Side-chain changes in a nanobody directed against a bacterial Tr-type G domain

The target was a bacterial Tr-type G domain-containing protein, with the sequence: MGSPLSGTRIAVIGHRSANLEGVAAAIPDAFATSIAFDENLSYEFAEFAAVVLAISAHEGAPNTLIKAWEEIAEFQVPRMILVTKIDEPEADFDEAVLIARRMFGEGVTPYLVLHDDEGKPCALIDLENLTIRDYSSGTLVIKPSDEDHRALVQEFSEEYLEAIADLDDSRFATGLFVPIIPFSHTLHLGEVELSTYLNEILER

The starting nanobody, numbered sequentially along its chain, was: QVQLQESGGGLVQAGGSLRLSCAASGNISSNYDAGWYRQAPGKEREFVAGIVGGSTGYADSVKGRFTISRDNAKNTVYLQMNSLKPEDTAVYYCAAFDLVESFDYWGQGTQVTVSS

Co-folded model of the target and the binder:
């Protein structure tokens, strides 16, 4: 007999403009995924293994999500924020992070978005591991940061590490580590990072 | 090829302000990663401030006094330096980085001298 589905249920919540369907499509098949739009939030979120809040890099997030987030945080449910549509014109991941942190009162940024010569998102810097996560070929390739650029990358990494220094356990599955990460269904950027965090739940 | 041209350096009294500019030309995206570095006589070049994506970072010695910013329409990065101290005296260099392809471009530097 398989495990009860409640231990493998993921809620994807947000406004209709945040591409909740694209986020849900990136969640591993091992999970039973529910989509809940901000106007229909009536779930008991403590029953989910994790909650993924999607906010649009271009259009932001509605205030109605604040109360839901406070409930999820009170129960220490593993939770994360995905900043979606980072590939769209006028999208600004870093501005969206500032807004999200102000609205929801928490979150850390383990990755920064890199752009190609045409200004299109193409890679991430992993601030914990000092690696470049390159999505430009359509498939993720992980490579080390060049030593010639290490001083720059290391400065941002040190600021990130200071931001998480007070956490006793920085694993996503604990519900204490709340990542805010960039996501684009169109570019598949952020899909590996999302699935990696969620798979920690299966390893419990 | 990318070329970087710095401007705005000079002589200023302690407590004063300067704004450095770094104009980028050539085949470079409007969202390029950038930094300001400085080198005082007899010292190694040190990090001052950087922009990676939209995130900014600062050396502890300049936090709260210096602000890095960017005008994407002009491909120009700025360093606003306030409350200047004699120990800020250095040649200031701007750099633009391609962190994915692992190469960088450097300006020739601009002198900032802070007098007592």
């Amino acid at each position: 007999m398989g495990s009860p589905l409640s231990g493998t249920r993921i809620a994807v919540i947000g406004h209709r403009s945040a591409n909740l369907e694209g986020v849900a499509a990136a969640i591993p098949d091992a999970f039973a995924t529910s989509i809940a739009f901000d106007e229909n939030l009536s779930y008991e979120f403590a029953e989910f293994a994790a909650v993924v809040l999607a906010i649009s890099a271009h259009e932001g997030a509605p205030n109605t999500l604040i109360k839901a987030w406070e409930e999820i945080a009170e129960f220490q449910v593993p939770r994360m924020i995905l900043v979606t549509k980072i590939d769209e014109p006028e999208a600004d991941f870093d501005e969206a992070v500032l807004i999200a942190r102000r609205m929801f009162g928490e979150g850390v940024t383990p990755y920064l978005v890199l752009h190609d010569d045409e200004g299109k998102p193409c890679a991430l810097i992993d601030l914990e591991n000092l690696t470049i996560r390159d999505y430009s070929s359509g498939t993720l390739v992980i490579k080390p940061s060049d030593e010639d650029h290490r001083a720059l990358v290391q400065e941002f990494s040190e600021e990130y590490l200071e931001a998480i220094a007070d956490l006793d356990d920085s694993r996503f599955a604990t519900g204490l580590f709340v990542p805010i990460i960039p996501f684009s269904h169109t570019l598949h950027l952020g899909e590996v990072e999302l699935s990696t965090y969620l798979n920690e739940i299966l390893e419990r | 090829q990318v070329q970087l041209q710095e401007s705005g350096g000079g002589l200023v009294q302690a407590g004063g302000s300067l704004r450095l500019s770094c104009a980028a030309s050539g085949n470079i995206s409007s969202n390029y990663d950038a930094g300001w570095y400085r080198q005082a006589p007899g010292k190694e070049r040190e990090f001052v401030a950087g922009i990676v994506g939209g995130s900014t970072g600062y050396a502890d010695s300049v936090k709260g006094r210096f602000t890095i910013s960017r005008d994407n329409a002009k491909n120009t990065v700025y360093l606003q330096m306030n409350s200047l101290k004699p120990e800020d005296t250095a040649v200031y260099y701007c750099a633009a980085f391609d962190l994915v392809e692992s190469f960088d471009y450097w300006g020739q530097g601009t002198q900032v001298t802070v007098s007592s």

All structures and effects on binding described here were computed, and none was measured.

The first design made the change G57N in CDR2, which was predicted to be about neutral. The glycine had only grazed target F156, whereas the asparagine hydrogen-bonded to the backbone of target L152 and packed against E155 and F156 on the same helix. The pose shifted, however, and contacts lost elsewhere may have offset these gains. The starting sequence remained the running best.

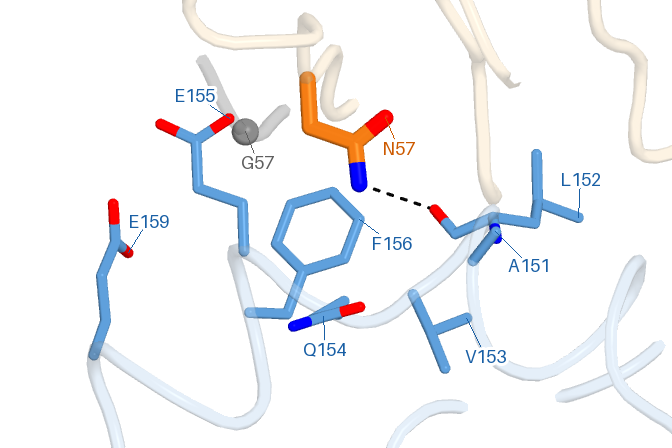
G57N beside target L152, E155 and F156, with the old side chain gray, the new one orange and target residues blue. These views use one predicted model apiece and draw its polar contacts as dashes; the description keeps to bonds found in a majority of the models.

The next design, V100I in CDR3, left modelled binding essentially unaffected. The valine had packed against target L114 and made a backbone hydrogen bond to target K143. Isoleucine kept the packing without that bond, and its extra carbon found no new partner. It was not retained.

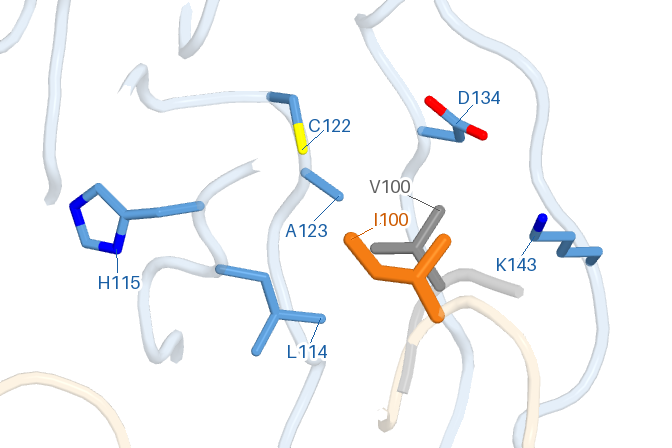
V100I with target L114, D134 and K143.

D33W, in CDR1, sharply diminished predicted affinity. The aspartate had lain at the edge of contact with target L114, and with tryptophan the nanobody could no longer be placed reliably on the target. The large indole ring probably needed more room than this position offered, and the aspartate was kept.

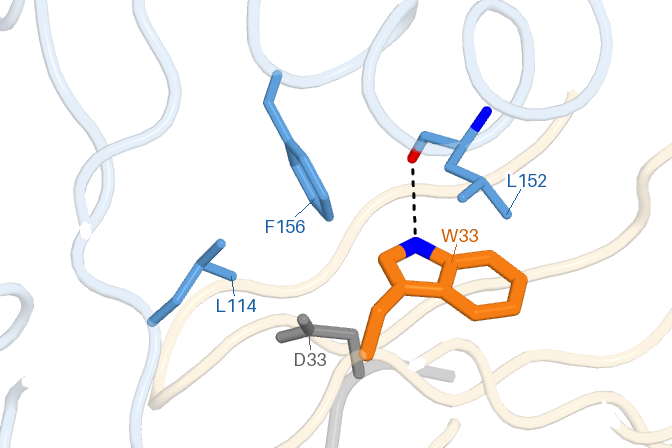
D33W with target L114, L152 and F156.

With Y58F in CDR2, computed binding held steady. The tyrosine had only brushed target E155, and the phenylalanine was similarly peripheral to target E155 and E159. The hydroxyl therefore seemed to contribute little, and the running best was unchanged.

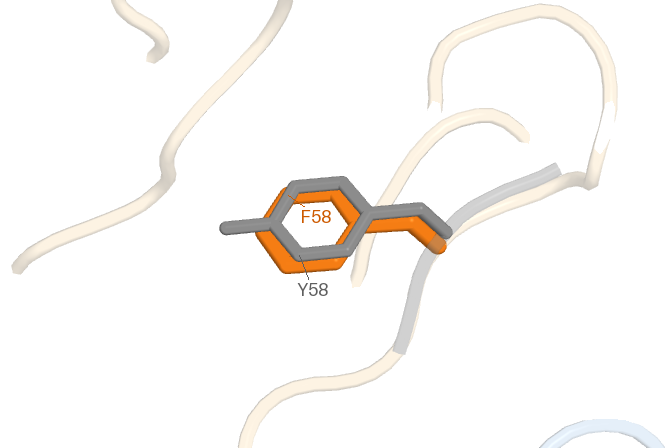
Y58F, with no target residue near enough to be drawn.

The prediction for L99F in CDR3 was a gain in binding. The leucine had packed against target L114, H149 and L152. Phenylalanine kept the first two of these, gave up L152 and reached I125 and I132 on the target's strands. The larger ring plausibly filled the hydrophobic space between strands and helix more completely. This design became the running best.

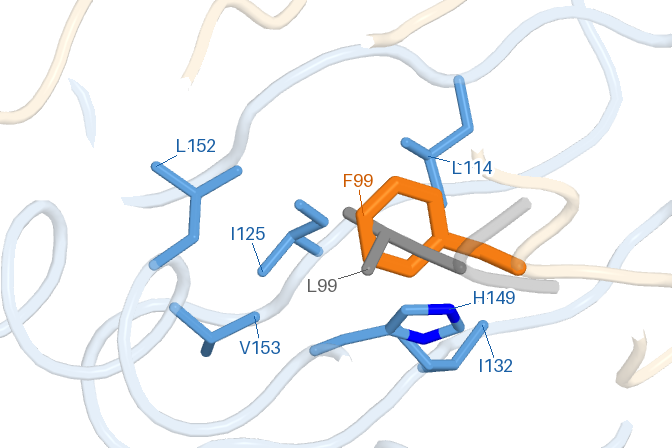
L99F among target L114, I125, I132, H149 and L152.

F103K, also in CDR3, improved predicted binding relative to that design. The phenylalanine had by then no stable contact with the target, and the lysine only just reached target D146. A positive charge may have suited this acidic neighbourhood, although no salt bridge appeared. The pose also shifted, and binder S29 and S30 formed new hydrogen bonds with target D117, so the benefit may have been indirect. K103 was carried forward alongside F99.

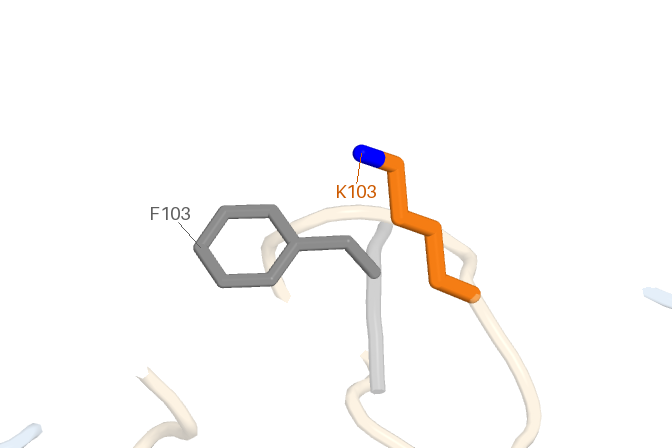
F103K, with no target residue within drawing distance.

Combining G57R in CDR2 with F97E in CDR3 appeared, in the model, to compromise binding. Where glycine had offered almost nothing, arginine packed against target F156 and formed a salt bridge with target E159. Binder F97 had rested on target D148, H149 and L152, while the glutamate lay against R150, A151 and L152 and hydrogen-bonded to the helix backbone. Placing a carboxylate on this partly hydrophobic surface may have cost more than the new bonds returned, but the two changes were not separated. Neither was kept.

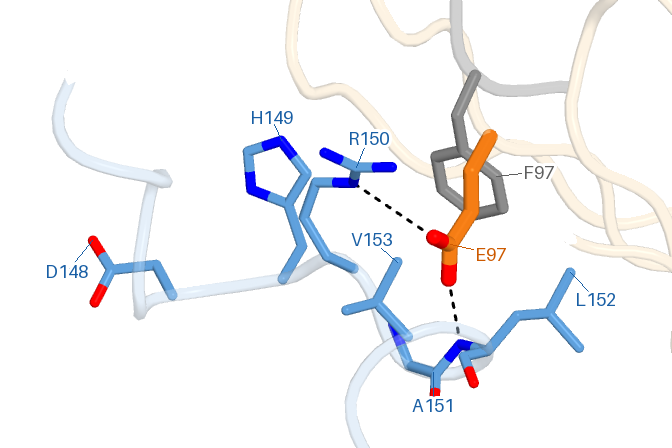
F97E beside the target helix from D148 to V153.

The following design carried S30R in CDR1, which severely impaired modelled binding. The serine had been hydrogen-bonded to D117 in an acidic loop of the target. Arginine might have seemed a natural partner for that loop, yet it made no lasting contact, and binder W106 also lost its hydrogen bond to target D148. The close approach to the loop perhaps required a short side chain, and S30 was retained.

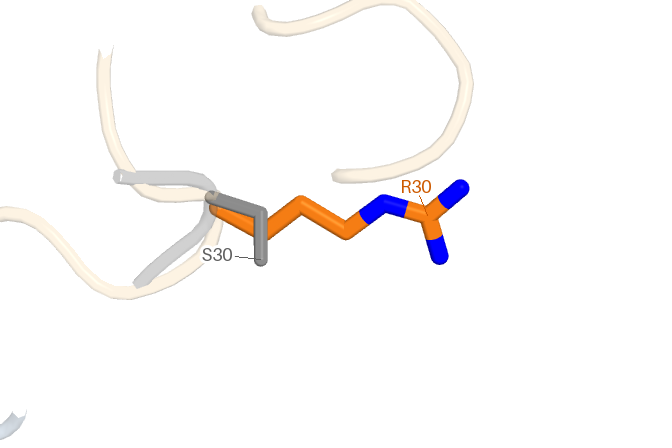
S30R, with the earlier binder laid onto the new pose and no target residue close enough to be drawn.

S102A and D104E, made together in CDR3, greatly reduced predicted affinity. Position 102 stayed at the margin of target D146, with the alanine also grazing target H149. Binder D104 had been near the like charges of target D146 and D148, and the longer glutamate pressed directly against D148, which may have increased repulsion. At a distance, binder S30 and N31 lost their hydrogen bonds to the target's acidic loop. The loss could not be assigned to either change, and both were discarded.

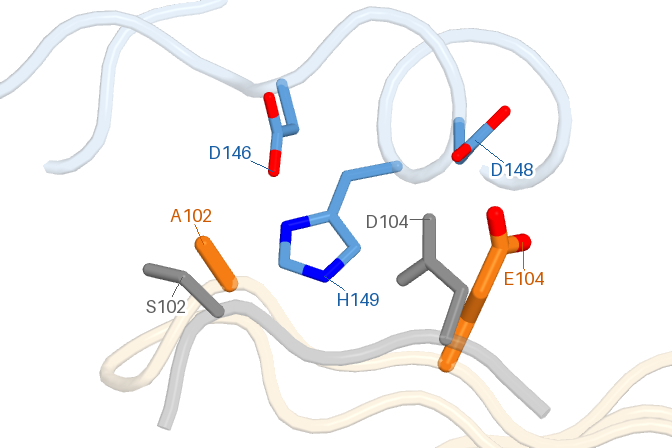
S102A and D104E with target D146, D148 and H149.

When G53N was introduced into CDR2, computed binding dropped steeply. The glycine had sat just off V113 and L114 on a target strand, and the asparagine made only glancing contacts with target D94, L112, V113 and H115. The pose moved, and binder S29 and S30 lost hydrogen bonds to target D117. This suggested that a side chain here displaced the nanobody, and the glycine stayed.

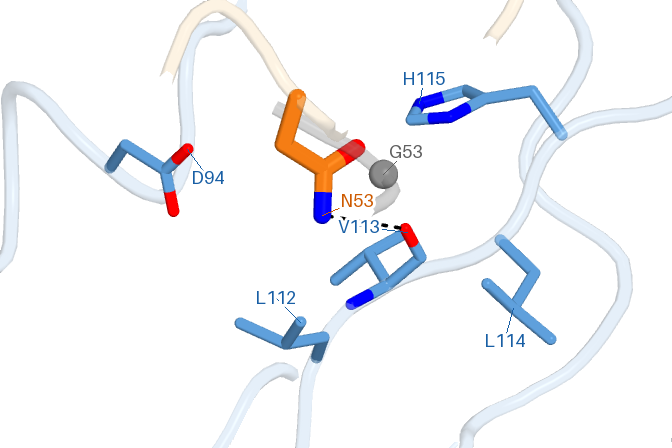
G53N beside target D94 and the strand from L112 to H115.

For G53T, at the same position, the prediction was a large loss. The glycine's light contact with the target strand gave way to a complex with no dependable pose. Since two differently shaped side chains had both fared badly, the position seemed to need either the small size of glycine or its unusual backbone freedom. The running best was unchanged.

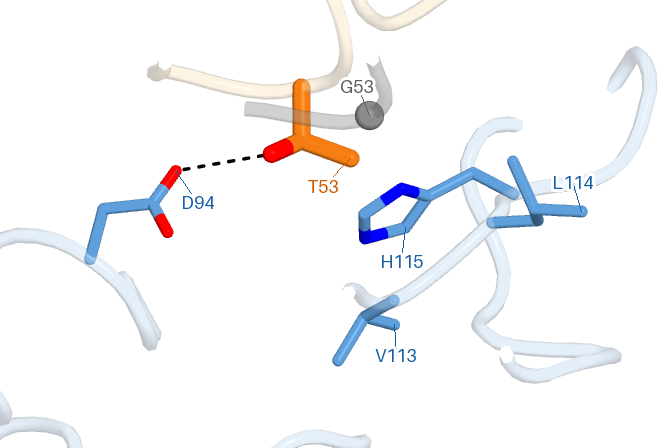
G53T with target D94, V113, L114 and H115.

A design pairing S55K in CDR2 with F97Q in CDR3 fell far below the running best in predicted binding. Binder S55 had hydrogen-bonded to target D94 and packed against target L112 and F156, while binder F97 had covered part of the target helix. No reliable pose emerged, so the new contacts could not be read. A polar residue at 97 had now accompanied a loss twice, though never alone, and the pair was dropped.

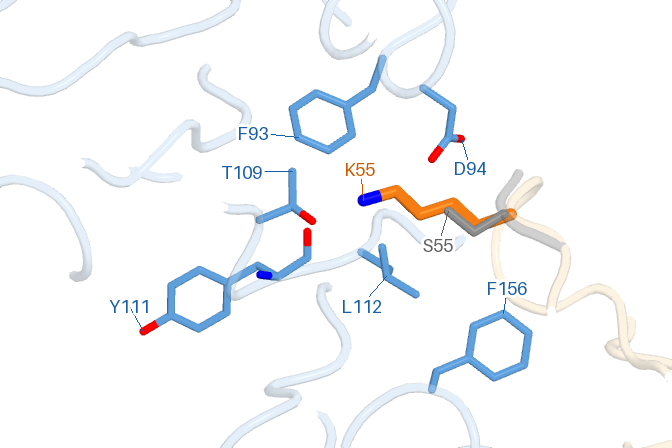
S55K near target D94, L112 and F156, with the variant laid onto the earlier design's pose.

S30Y, in CDR1, was predicted to weaken binding greatly. Tyrosine exchanged the serine's hydrogen bonds with target D117 for packing against target G119. Binder N31 lost its bond to the backbone of target D116, and binder D98 came near the like charge of target D117. Taken with S30R, this pointed to bulk as the likely difficulty, and serine was again kept.

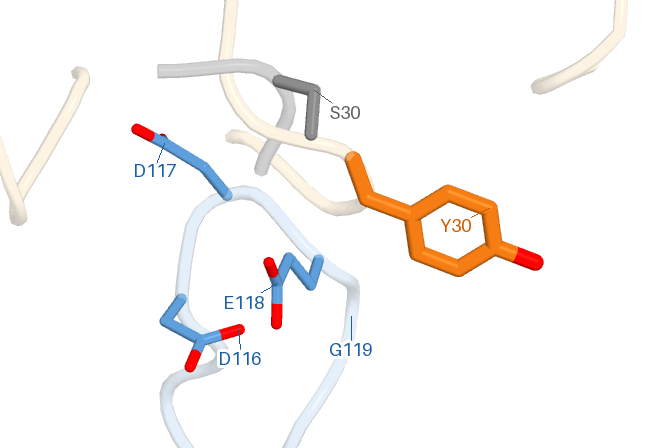
S30Y beside the target loop from D116 to G119.

The next design combined G54S in CDR2 with F97I in CDR3, and modelled binding was enhanced. The serine preserved the glycine's backbone hydrogen bond to target D94 and added packing against it. Isoleucine kept position 97 hydrophobic but, of the phenylalanine's partners, retained only target H149. The pose shifted, and binder S29 made a backbone-to-backbone bond with target D117 in place of the earlier bonds from S29 and S30, which were evidently not indispensable. The contacts did not clearly explain the gain, and neither change could be credited alone. Both entered the running best.

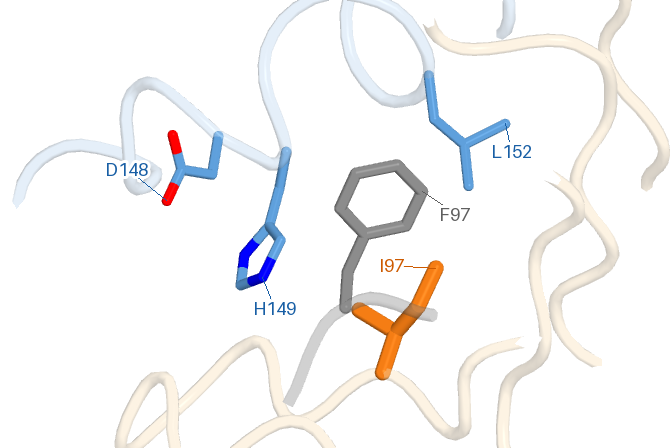
F97I with target D148, H149 and L152.

V52T in CDR2 together with F99I in CDR3 strongly diminished expected affinity. Binder V52 had packed against target L112 and F156, and binder F99 against target L114, I125, H149 and V153. The variant could not be positioned with confidence. Threonine brought a hydroxyl to a nonpolar patch and isoleucine lacked the reach of the aromatic ring, so either or both could have been responsible. Neither was carried forward.

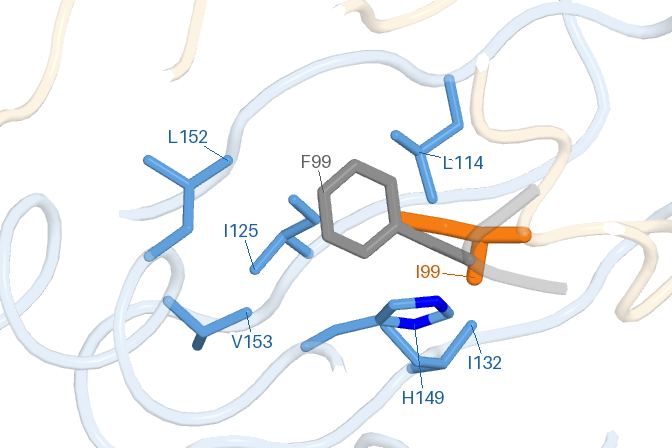
F99I among target L114, I125, H149 and V153, with the variant superimposed on the earlier design's pose.

With D33A in CDR1 and S55R in CDR2, computed binding stayed about level. Alanine packed against target L152, where the aspartate had only grazed target L114. Arginine kept the serine's packing on target L112 and F156, and added contact with target D94 and a salt bridge to target E159. Binder S29 lost its backbone bond to target D117, which may have offset these additions. The pair was not retained, although it suggested that position 55 could accommodate a long basic residue.

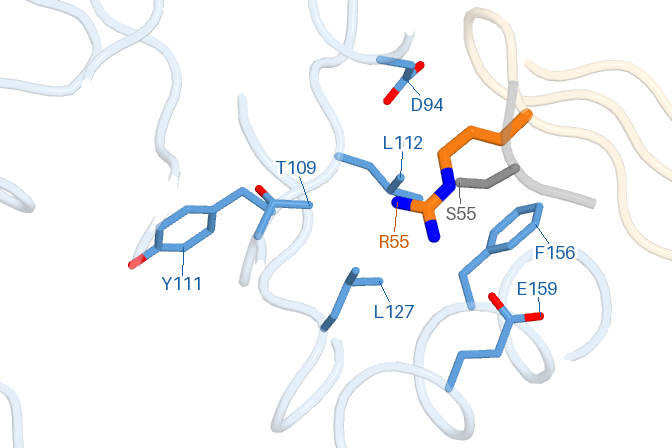
S55R with target D94, L112, F156 and E159.

The best design overall carried G54S, F97I, L99F and F103K. It was predicted to bind far better than the starting nanobody, with a confidently modelled interface, and its sequence was: QVQLQESGGGLVQAGGSLRLSCAASGNISSNYDAGWYRQAPGKEREFVAGIVGSSTGYADSVKGRFTISRDNAKNTVYLQMNSLKPEDTAVYYCAAIDFVESKDYWGQGTQVTVSS

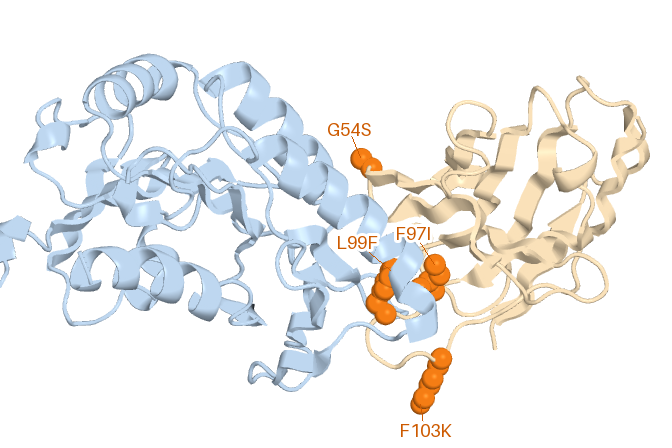
The whole final complex, with the target pale blue, the binder pale orange and the side chains that differ from the start shown as orange spheres.

The predictions favored a binder that covered the hydrophobic surface between the target's strands and its D148 to E159 helix. An aromatic residue at binder position 99, reaching target L114, I125, H149 and V153, had the most direct support. Around it, binder V52 and S55 packed against target L112 and F156, framework F47 against target A151 and L152, and I97 against target H149. Nonpolar residues appeared preferable at 52 and 97, although that evidence came only from paired changes.

At the largely acidic rim, the predictions favored compact residues. Binder S29 hydrogen-bonded to target D117 and S54 to target D94, both through the backbone, while S102 bonded to target D146 and D104 to target H149. Lysine was preferred to phenylalanine at binder position 103, and framework K63 paired with target E155, but designs that added a salt bridge to target E159 brought no net predicted gain. The models argued against replacing binder G53, against bulky side chains at 30 and 33 and, more tentatively, against pushing an acidic side chain towards target D148.